Student: Which surface of the target does this nanobody cover?

The target, an alphaproteobacterial thioredoxin: MTTATSHTLVCTECGQLNRVPAGKALSQGKCGTCGVTLATKKPRDIDGAMLSKLMAKDTGMYVLDLWAPWCGPCRMMAPSYAQTAEALGDQVRFFKLNTDENQQAAGRFNIRGIPTLIAFKDGKQAGIQSGAMQKPQLMAWTGQTLGIPQG

The starting nanobody: EVQLVESGGGLVQPGGSLTLSCAASGSTISNFAFAWYRQAPGKKRELVAGIDPDGSTIYMDSVKGRFTISRDNAKNSVYLQMNSLRAEDTAVYYCAAGEYLRGLNLYIDRYWGQGTLVTVSS

In silico complex, binder last:
Amino acid sequence: MTTATSHTLVCTECGQLNRVPAGKALSQGKCGTCGVTLATKKPRDIDGAMLSKLMAKDTGMYVLDLWAPWCGPCRMMAPSYAQTAEALGDQVRFFKLNTDENQQAAGRFNIRGIPTLIAFKDGKQAGIQSGAMQKPQLMAWTGQTLGIPQG
Amino acid sequence: EVQLVESGGGLVQPGGSLTLSCAASGSTISNFAFAWYRQAPGKKRELVAGIDPDGSTIYMDSVKGRFTISRDNAKNSVYLQMNSLRAEDTAVYYCAAGEYLRGLNLYIDRYWGQGTLVTVSS
Repeated sequence: MTTATSHTLVCTECGQLNRVPAGKALSQGKCGTCGVTLATKKPRDIDGAMLSKLMAKDTGMYVLDLWAPWCGPCRMMAPSYAQTAEALGDQVRFFKLNTDENQQAAGRFNIRGIPTLIAFKDGKQAGIQSGAMQKPQLMAWTGQTLGIPQG
Repeated sequence: EVQLVESGGGLVQPGGSLTLSCAASGSTISNFAFAWYRQAPGKKRELVAGIDPDGSTIYMDSVKGRFTISRDNAKNSVYLQMNSLRAEDTAVYYCAAGEYLRGLNLYIDRYWGQGTLVTVSS
């Protein structure tokens, strides 16, 4: 299941599928079509269409933050999420989906509340966690859920 | 079940003012955050202003200094005072709410009103 020599990563700027060697630091990869760095080690906003493509085609590791602008705990967690993305961004991409702007896409997860994080690995949902977390908890949860030794 | 009903929309000239109201029923609102959203024809719904249970507020940049969100928990209502209105403020305005679960740092459930139309036209 997890012995692939490469992963397919969706470029979230242009949608192109990119093959990246397993174990390569994500920040070193560029999209073969548009040239942007595939993972900038910063959270990236995506919409429902991009999420659908990621879920259908991407085999890498990524985390999705389901949030909304009016949600205070979501806003307070955002700096910790960014710090976690910087720390783990060579292995894991970090995305954000505004649930009020993407209601149908968010609804497919049957979440009751926000913020909620969903982790994906090998084309499958690997875990889900509701409630705001600070950086130590985000690091621990991400590492445990995705099997990253540095946690 | 919480229900939200917006009122106060209408036709107003540029530079004018309106006050929108959002009346909640089915629960008291002290543990709820509220937001006003607007949607112009052919555009995505966008956040205008939000207010937390503790009274803290946020505003989109284009309305700062012109719009004020407030809440009156005793009247189970939230308001949007709109001043110095411009043609680009024309939209259907929606009230939305979520309930805060303090111990979990989590907002649950989401309720939307049916909207009230604001038209800014000379």

Tutor: It covers the target's exposed Trp70 and Pro73, the loops around Ile114 and Gly131, and the charged Arg75, Asp100 and Arg112. The binder's CDR3 makes most of the contacts, with support from CDR1, CDR2 and the framework. Numbering runs sequentially along each chain, with no antibody scheme. All structures and binding effects here are computed rather than measured, and may be mistaken.

Student: What does D52I/R110Y do?

Tutor: It is expected to hurt. In the parent, the best design so far, Asp52 of CDR2 forms a salt bridge with target Arg75, while Arg110 of CDR3 pairs with target Asp100 and rests against Trp70. Neither replacement is charged, and the design has no reliable docked arrangement. Losing the charge pairs is a plausible cause, though the two mutations can't be separated.

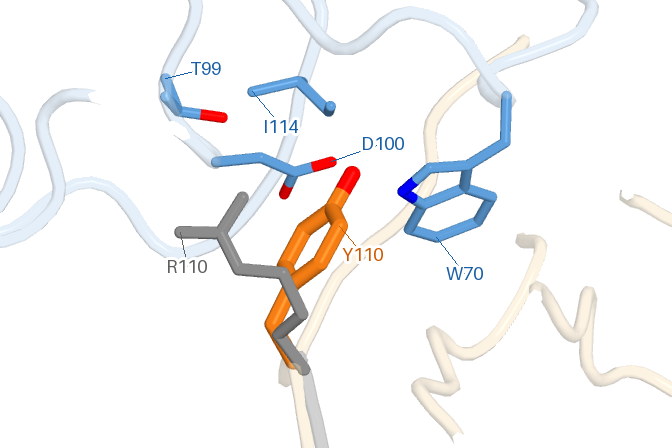
R110Y near target Trp70 and Asp100, with the old side chain gray, the new one orange and target residues blue. Here and below, any dashes link polar atoms that lie close in one sampled model; the text follows the consensus of the predictions, so the two can differ.

Student: How about L106M?

Tutor: Predicted binding is essentially unchanged, so the parent stays. Leu106 in CDR3 lies against target Gly113, Ile114, Ser130 and Gly131, and methionine covers the same residues, while binder Asn105 gains contact with target Pro73. This glycine-rich patch seems to accept either nonpolar, non-aromatic side chain.

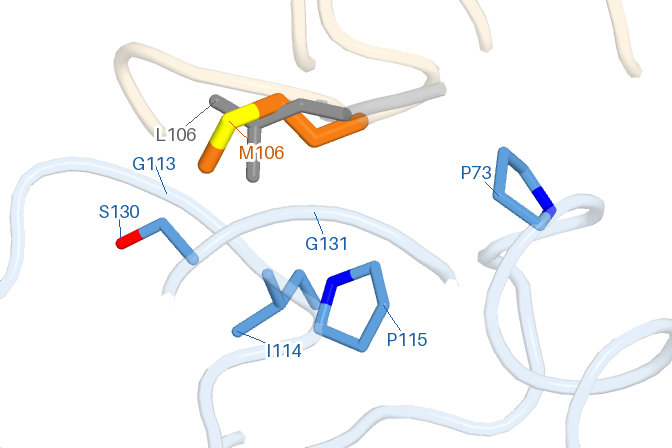
L106M beside target Gly113, Ile114, Ser130 and Gly131.

Student: And D52H/L106F/R110G?

Tutor: That design scores far below the parent, and its position on the target is too uncertain to assign contacts. The binder gives up the charged partners of target Arg75 and Asp100, and glycine has no side chain to lay against Trp70. Phenylalanine also puts a rigid ring where leucine meets the glycine-rich patch. Any of these could contribute.

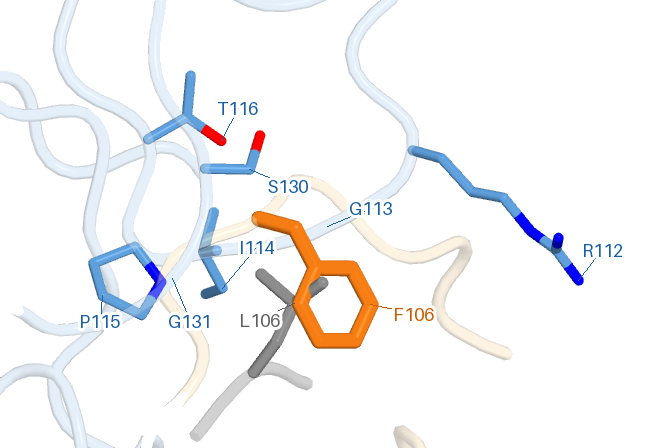
L106F, with the variant laid onto the parent's pose, near target Gly113, Ile114, Ser130 and Gly131.

Student: What happens with N105I/D109F/R110H, all in CDR3?

Tutor: Predicted binding is much weaker, with no dependable pose. In the parent, Asn105 and Asp109 make backbone hydrogen bonds to target Ala132 and Arg112, respectively. Other residues could in principle keep those bonds, but bulky hydrophobic ones may favor another loop shape. Histidine, shorter than arginine and mostly neutral, is also probably a poor partner for target Asp100.

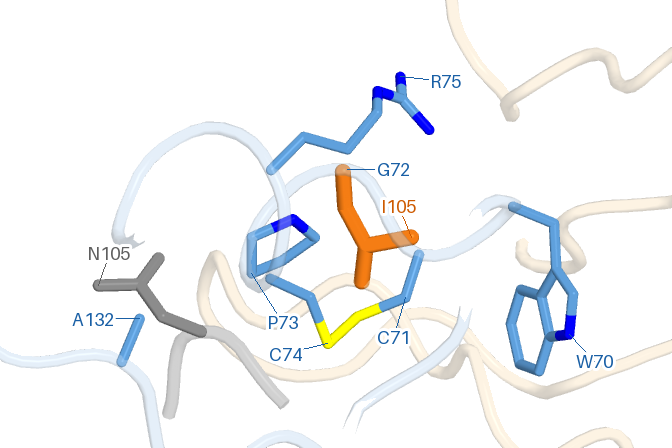
N105I, with the variant laid onto the parent's pose, near target Pro73 and Ala132.

Student: Where does D52N/Y100T/L106F land?

Tutor: It ranks far worse. Asparagine lacks the charge that Asp52 offers target Arg75, threonine is much smaller than the binder's Tyr100, which touches target Pro73, and phenylalanine again replaces the leucine on the glycine-rich patch. No convincing complex emerges to tell these effects apart, but keeping binder Arg110 is evidently not enough.

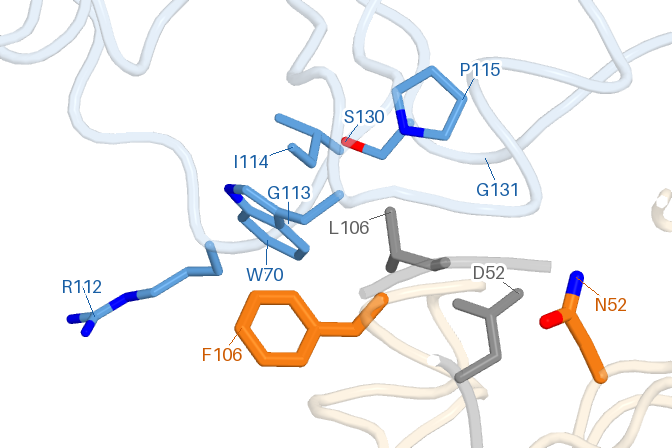
L106F and D52N, with target Trp70, Gly113, Ile114 and Ser130.

Student: What about I108L?

Tutor: This mutation is expected to enhance affinity, and the design becomes the parent. Ile108 in CDR3 sits against target Arg112 and Gly113, whereas leucine only grazes them. Binder Ala35 and Tyr37 also lose their packing with target Trp70, as does binder Trp112 with target Asp100. These losses don't explain the gain. Leucine branches farther from the backbone and might suit the loop better, but that is conjecture.

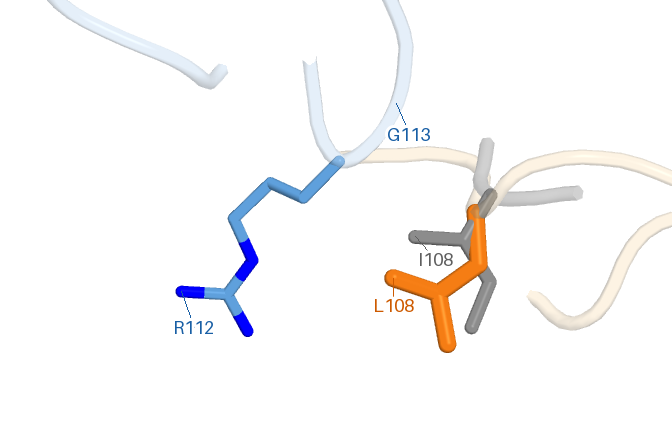
I108L beside target Arg112 and Gly113.

Student: With Leu108 in place, what does L106Y do?

Tutor: It is expected to reduce affinity sharply, and is dropped. Leucine's fit against target Gly113, Ile114, Ser130 and Gly131 gives way to a design with no trustworthy placement. With the rest of this loop unchanged, a large aromatic ring may have too little room against the target's backbone.

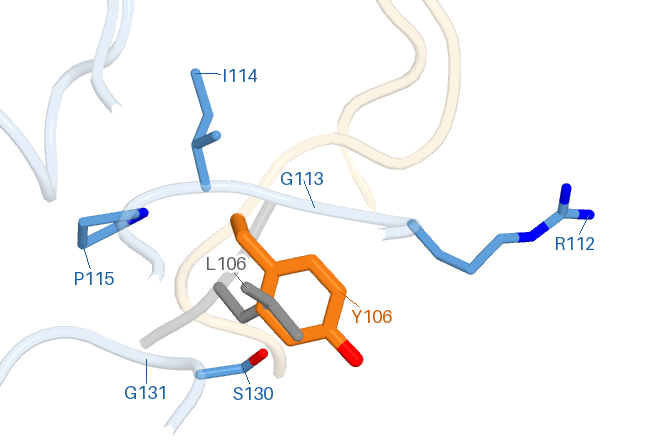
L106Y near target Gly113, Ile114, Ser130 and Gly131.

Student: And L104N/L106Y/R110K?

Tutor: Predicted binding is stronger, and all three mutations carry forward. Tyr106 leaves leucine's old patch to lie against target Trp70 and Pro73, making a backbone hydrogen bond with Ile114, a role that belongs to binder Tyr107 in the starting design. Where Leu104 only skims the target, Asn104 takes over the backbone bond to Ala132 from binder Asn105. Lys110 keeps arginine's contacts with target Trp70 and Asp100.

Elsewhere, binder Ile58, Leu101 and Asn105 gain contact with target Pro69, Arg112 and Ile114, respectively, and binder Tyr100 leaves Pro73. Part of CDR3 appears to slip along by one residue, which could explain why tyrosine suits this combination but not the previous design. Which companion mutation permits that is unresolved.

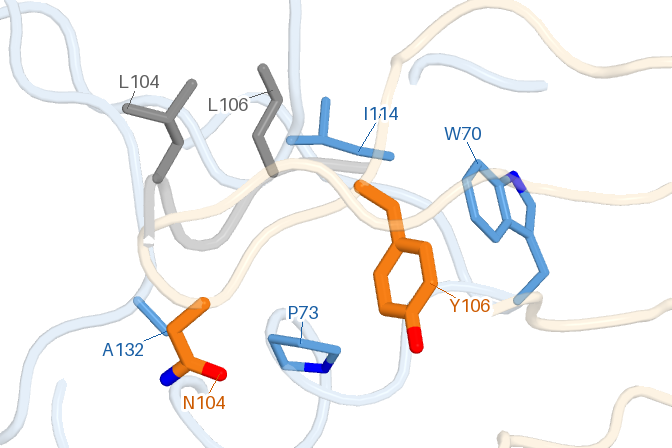
L106Y and L104N, with the old binder laid onto the new pose, beside target Trp70, Pro73, Ile114 and Ala132.

Student: How does I58L/G103E/N104Q compare with that parent?

Tutor: It scores far below it. Ile58 in CDR2 touches target Pro69 and Arg75, but leucine keeps only Pro69. In CDR3, Gly103 brushes target Gly131 and Ala132, whereas glutamate finds no lasting contact, and Gln104 loses the backbone bond to Ala132. Binder Asn105 also trades target Ile114 and Ser130 for Pro73. This stretch of loop seems to come unseated, though no one mutation can be blamed.

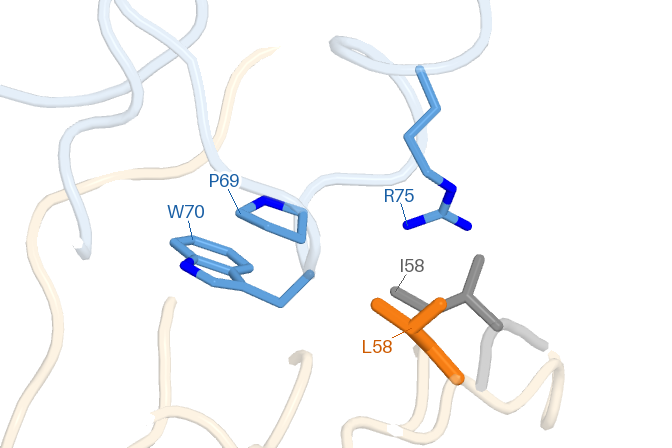
I58L beside target Pro69, Trp70 and Arg75.

Student: What does D52E change?

Tutor: The design ranks about level with the parent, so Asp52 stays. The longer glutamate gives up the salt bridge to target Arg75 and instead touches Gly72, hydrogen bonding to its backbone. Binder Leu47 gains target Trp70, while binder Ile58 loses Pro69. That salt bridge therefore looks replaceable, at least when other contacts compensate.

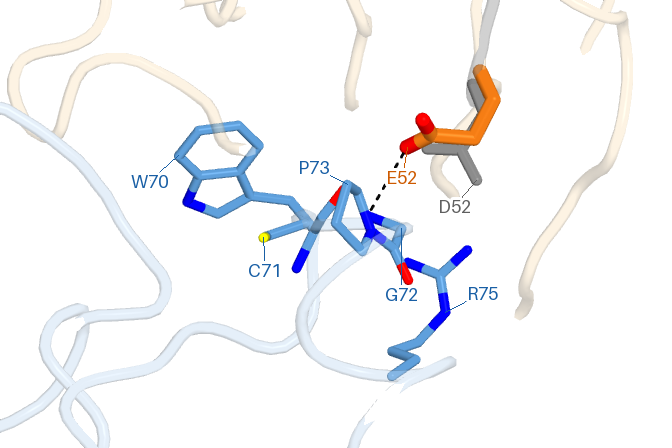
D52E beside target Gly72 and Arg75.

Student: And I58D/K110V?

Tutor: The pair is expected to hurt badly, and the binder has no clear placement. Aspartate puts a charge where Ile58 offers a nonpolar surface to target Pro69 and Arg75. Valine cannot reproduce the salt bridge from Lys110 to target Asp100, and has less reach toward Trp70. Both could matter.

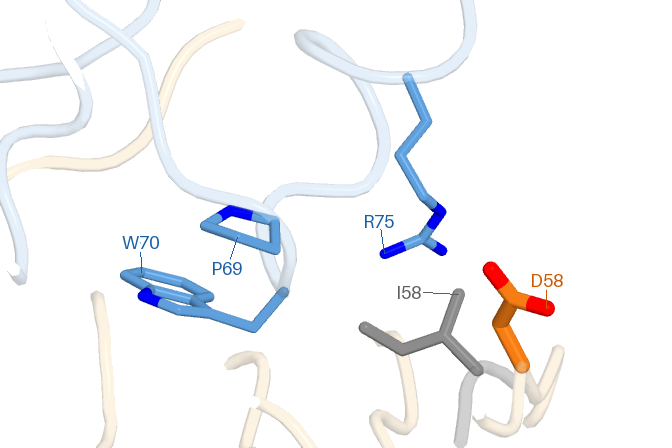
I58D near target Pro69, Trp70 and Arg75.

Student: What comes of D52K/Y106S/Y107F?

Tutor: Much weaker predicted binding, without a credible pose. Lysine brings a positive charge near target Arg75, which may repel it. Serine removes the ring that covers target Trp70 and Pro73. Phenylalanine lacks the hydroxyl with which binder Tyr107 probably makes its hydrogen bond to target Arg112. Their separate costs are unknown.

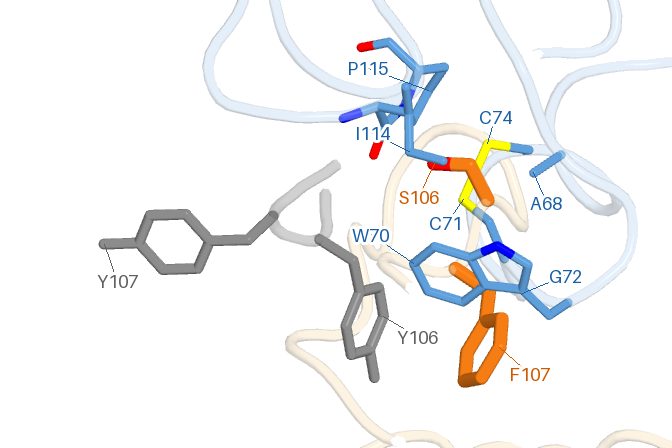
Y106S and Y107F, with the variant laid onto the parent's pose, near target Trp70, Cys71 and Ile114.

Student: What about K110I alone?

Tutor: It ranks worse than the parent. Isoleucine still touches target Trp70, but the salt bridge to Asp100 is gone and the binder shifts. Its Ala35, Tyr37 and Leu47 move against Trp70, while its Ile58, Leu101 and Asn104 lose their holds on target Pro69, Arg112 and Ala132. As a single mutation, this is the clearest evidence that a long, positive side chain here helps set the binder's position.

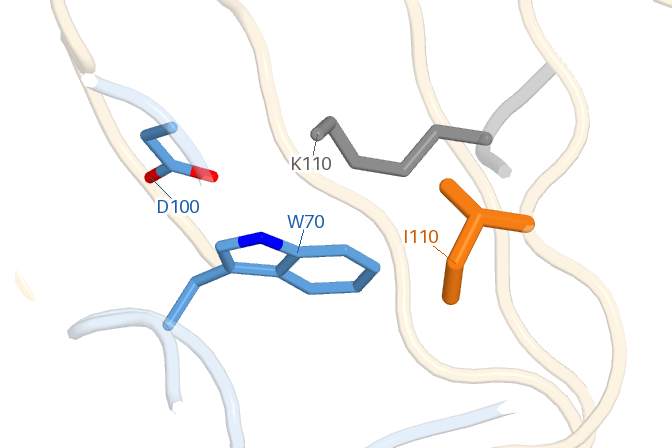
K110I beside target Trp70 and Asp100.

Student: How does L101I fare?

Tutor: It is expected to reduce affinity greatly. Leu101 in CDR3 rests against target Arg112, which isoleucine hardly reaches. Binder Tyr107 also loses its hydrogen bond to that arginine, and binder Ile58 leaves target Pro69. Branching next to the backbone may disturb how the loop gathers around Arg112, even though the side chain is no larger.

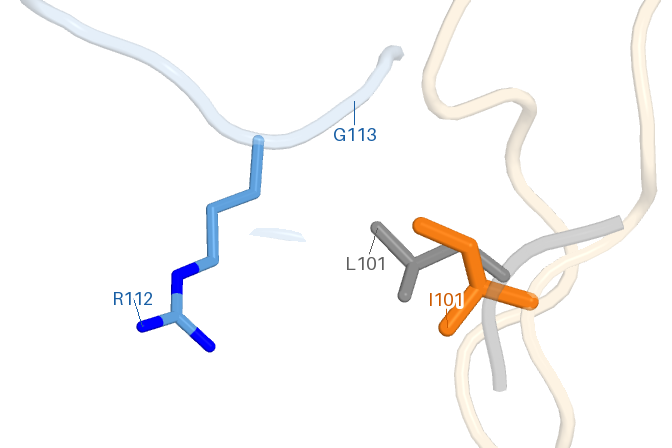
L101I beside target Arg112 and Gly113.

Student: And Y100K/N105M?

Tutor: This design scores above the parent, and both mutations are kept. Binder Asn105 touches target Ile114 and Gly131 and hydrogen bonds to Ser130; methionine instead lies across Gly113, Ser130 and Gly131, much as Leu106 does at the start. Binder Asn104 adds contact with target Gly131 and a further hydrogen bond to the Ala132 backbone, while binder Ala33 leaves Trp70. Neither tyrosine nor lysine at binder position 100 holds a steady contact. Methionine thus offers the more visible explanation, but its effect isn't isolated.

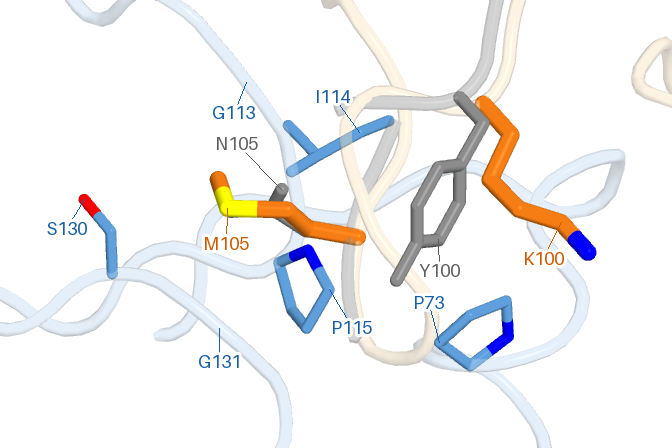
N105M and Y100K, with target Pro73, Gly113, Ser130 and Gly131.

Student: Which design is best overall?

Tutor: That one, carrying Y100K/L104N/N105M/L106Y/I108L/R110K. It ranks far better than the start, and its interface is predicted with confidence.

Its sequence: EVQLVESGGGLVQPGGSLTLSCAASGSTISNFAFAWYRQAPGKKRELVAGIDPDGSTIYMDSVKGRFTISRDNAKNSVYLQMNSLRAEDTAVYYCAAGEKLRGNMYYLDKYWGQGTLVTVSS

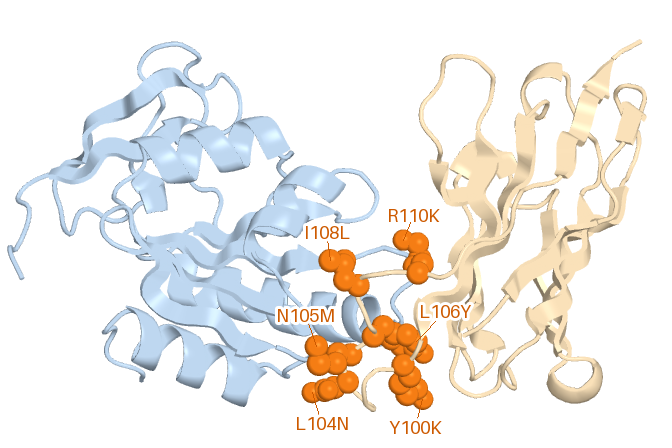
The whole final complex, with the target pale blue, the binder pale orange and side chains that differ from the start as orange spheres.

Student: So what does this target want from a binder?

Tutor: The predictions favor a CDR3 that pairs with the target's exposed backbone, with binder Asn104, Tyr106 and Leu108 bonding to Ala132, Ile114 and Arg112. In that arrangement, they favor a flexible nonpolar side chain at 105 over the glycine-rich patch, an aromatic ring at 106 against target Trp70 and Pro73, and leucine at 108 against target Thr99, Ile111 and Ile114. Binder position 110 does best long and positive, lying on Trp70 and reaching Asp100. Around this core, binder Leu101 appears to support the loop, Ile58 covers target Pro69 and Arg75, and either acidic residue serves at 52.

They disfavor removing the charge at 110, placing isoleucine at 101, and introducing a ring at 106 without the accompanying changes that appear to let it reach Trp70.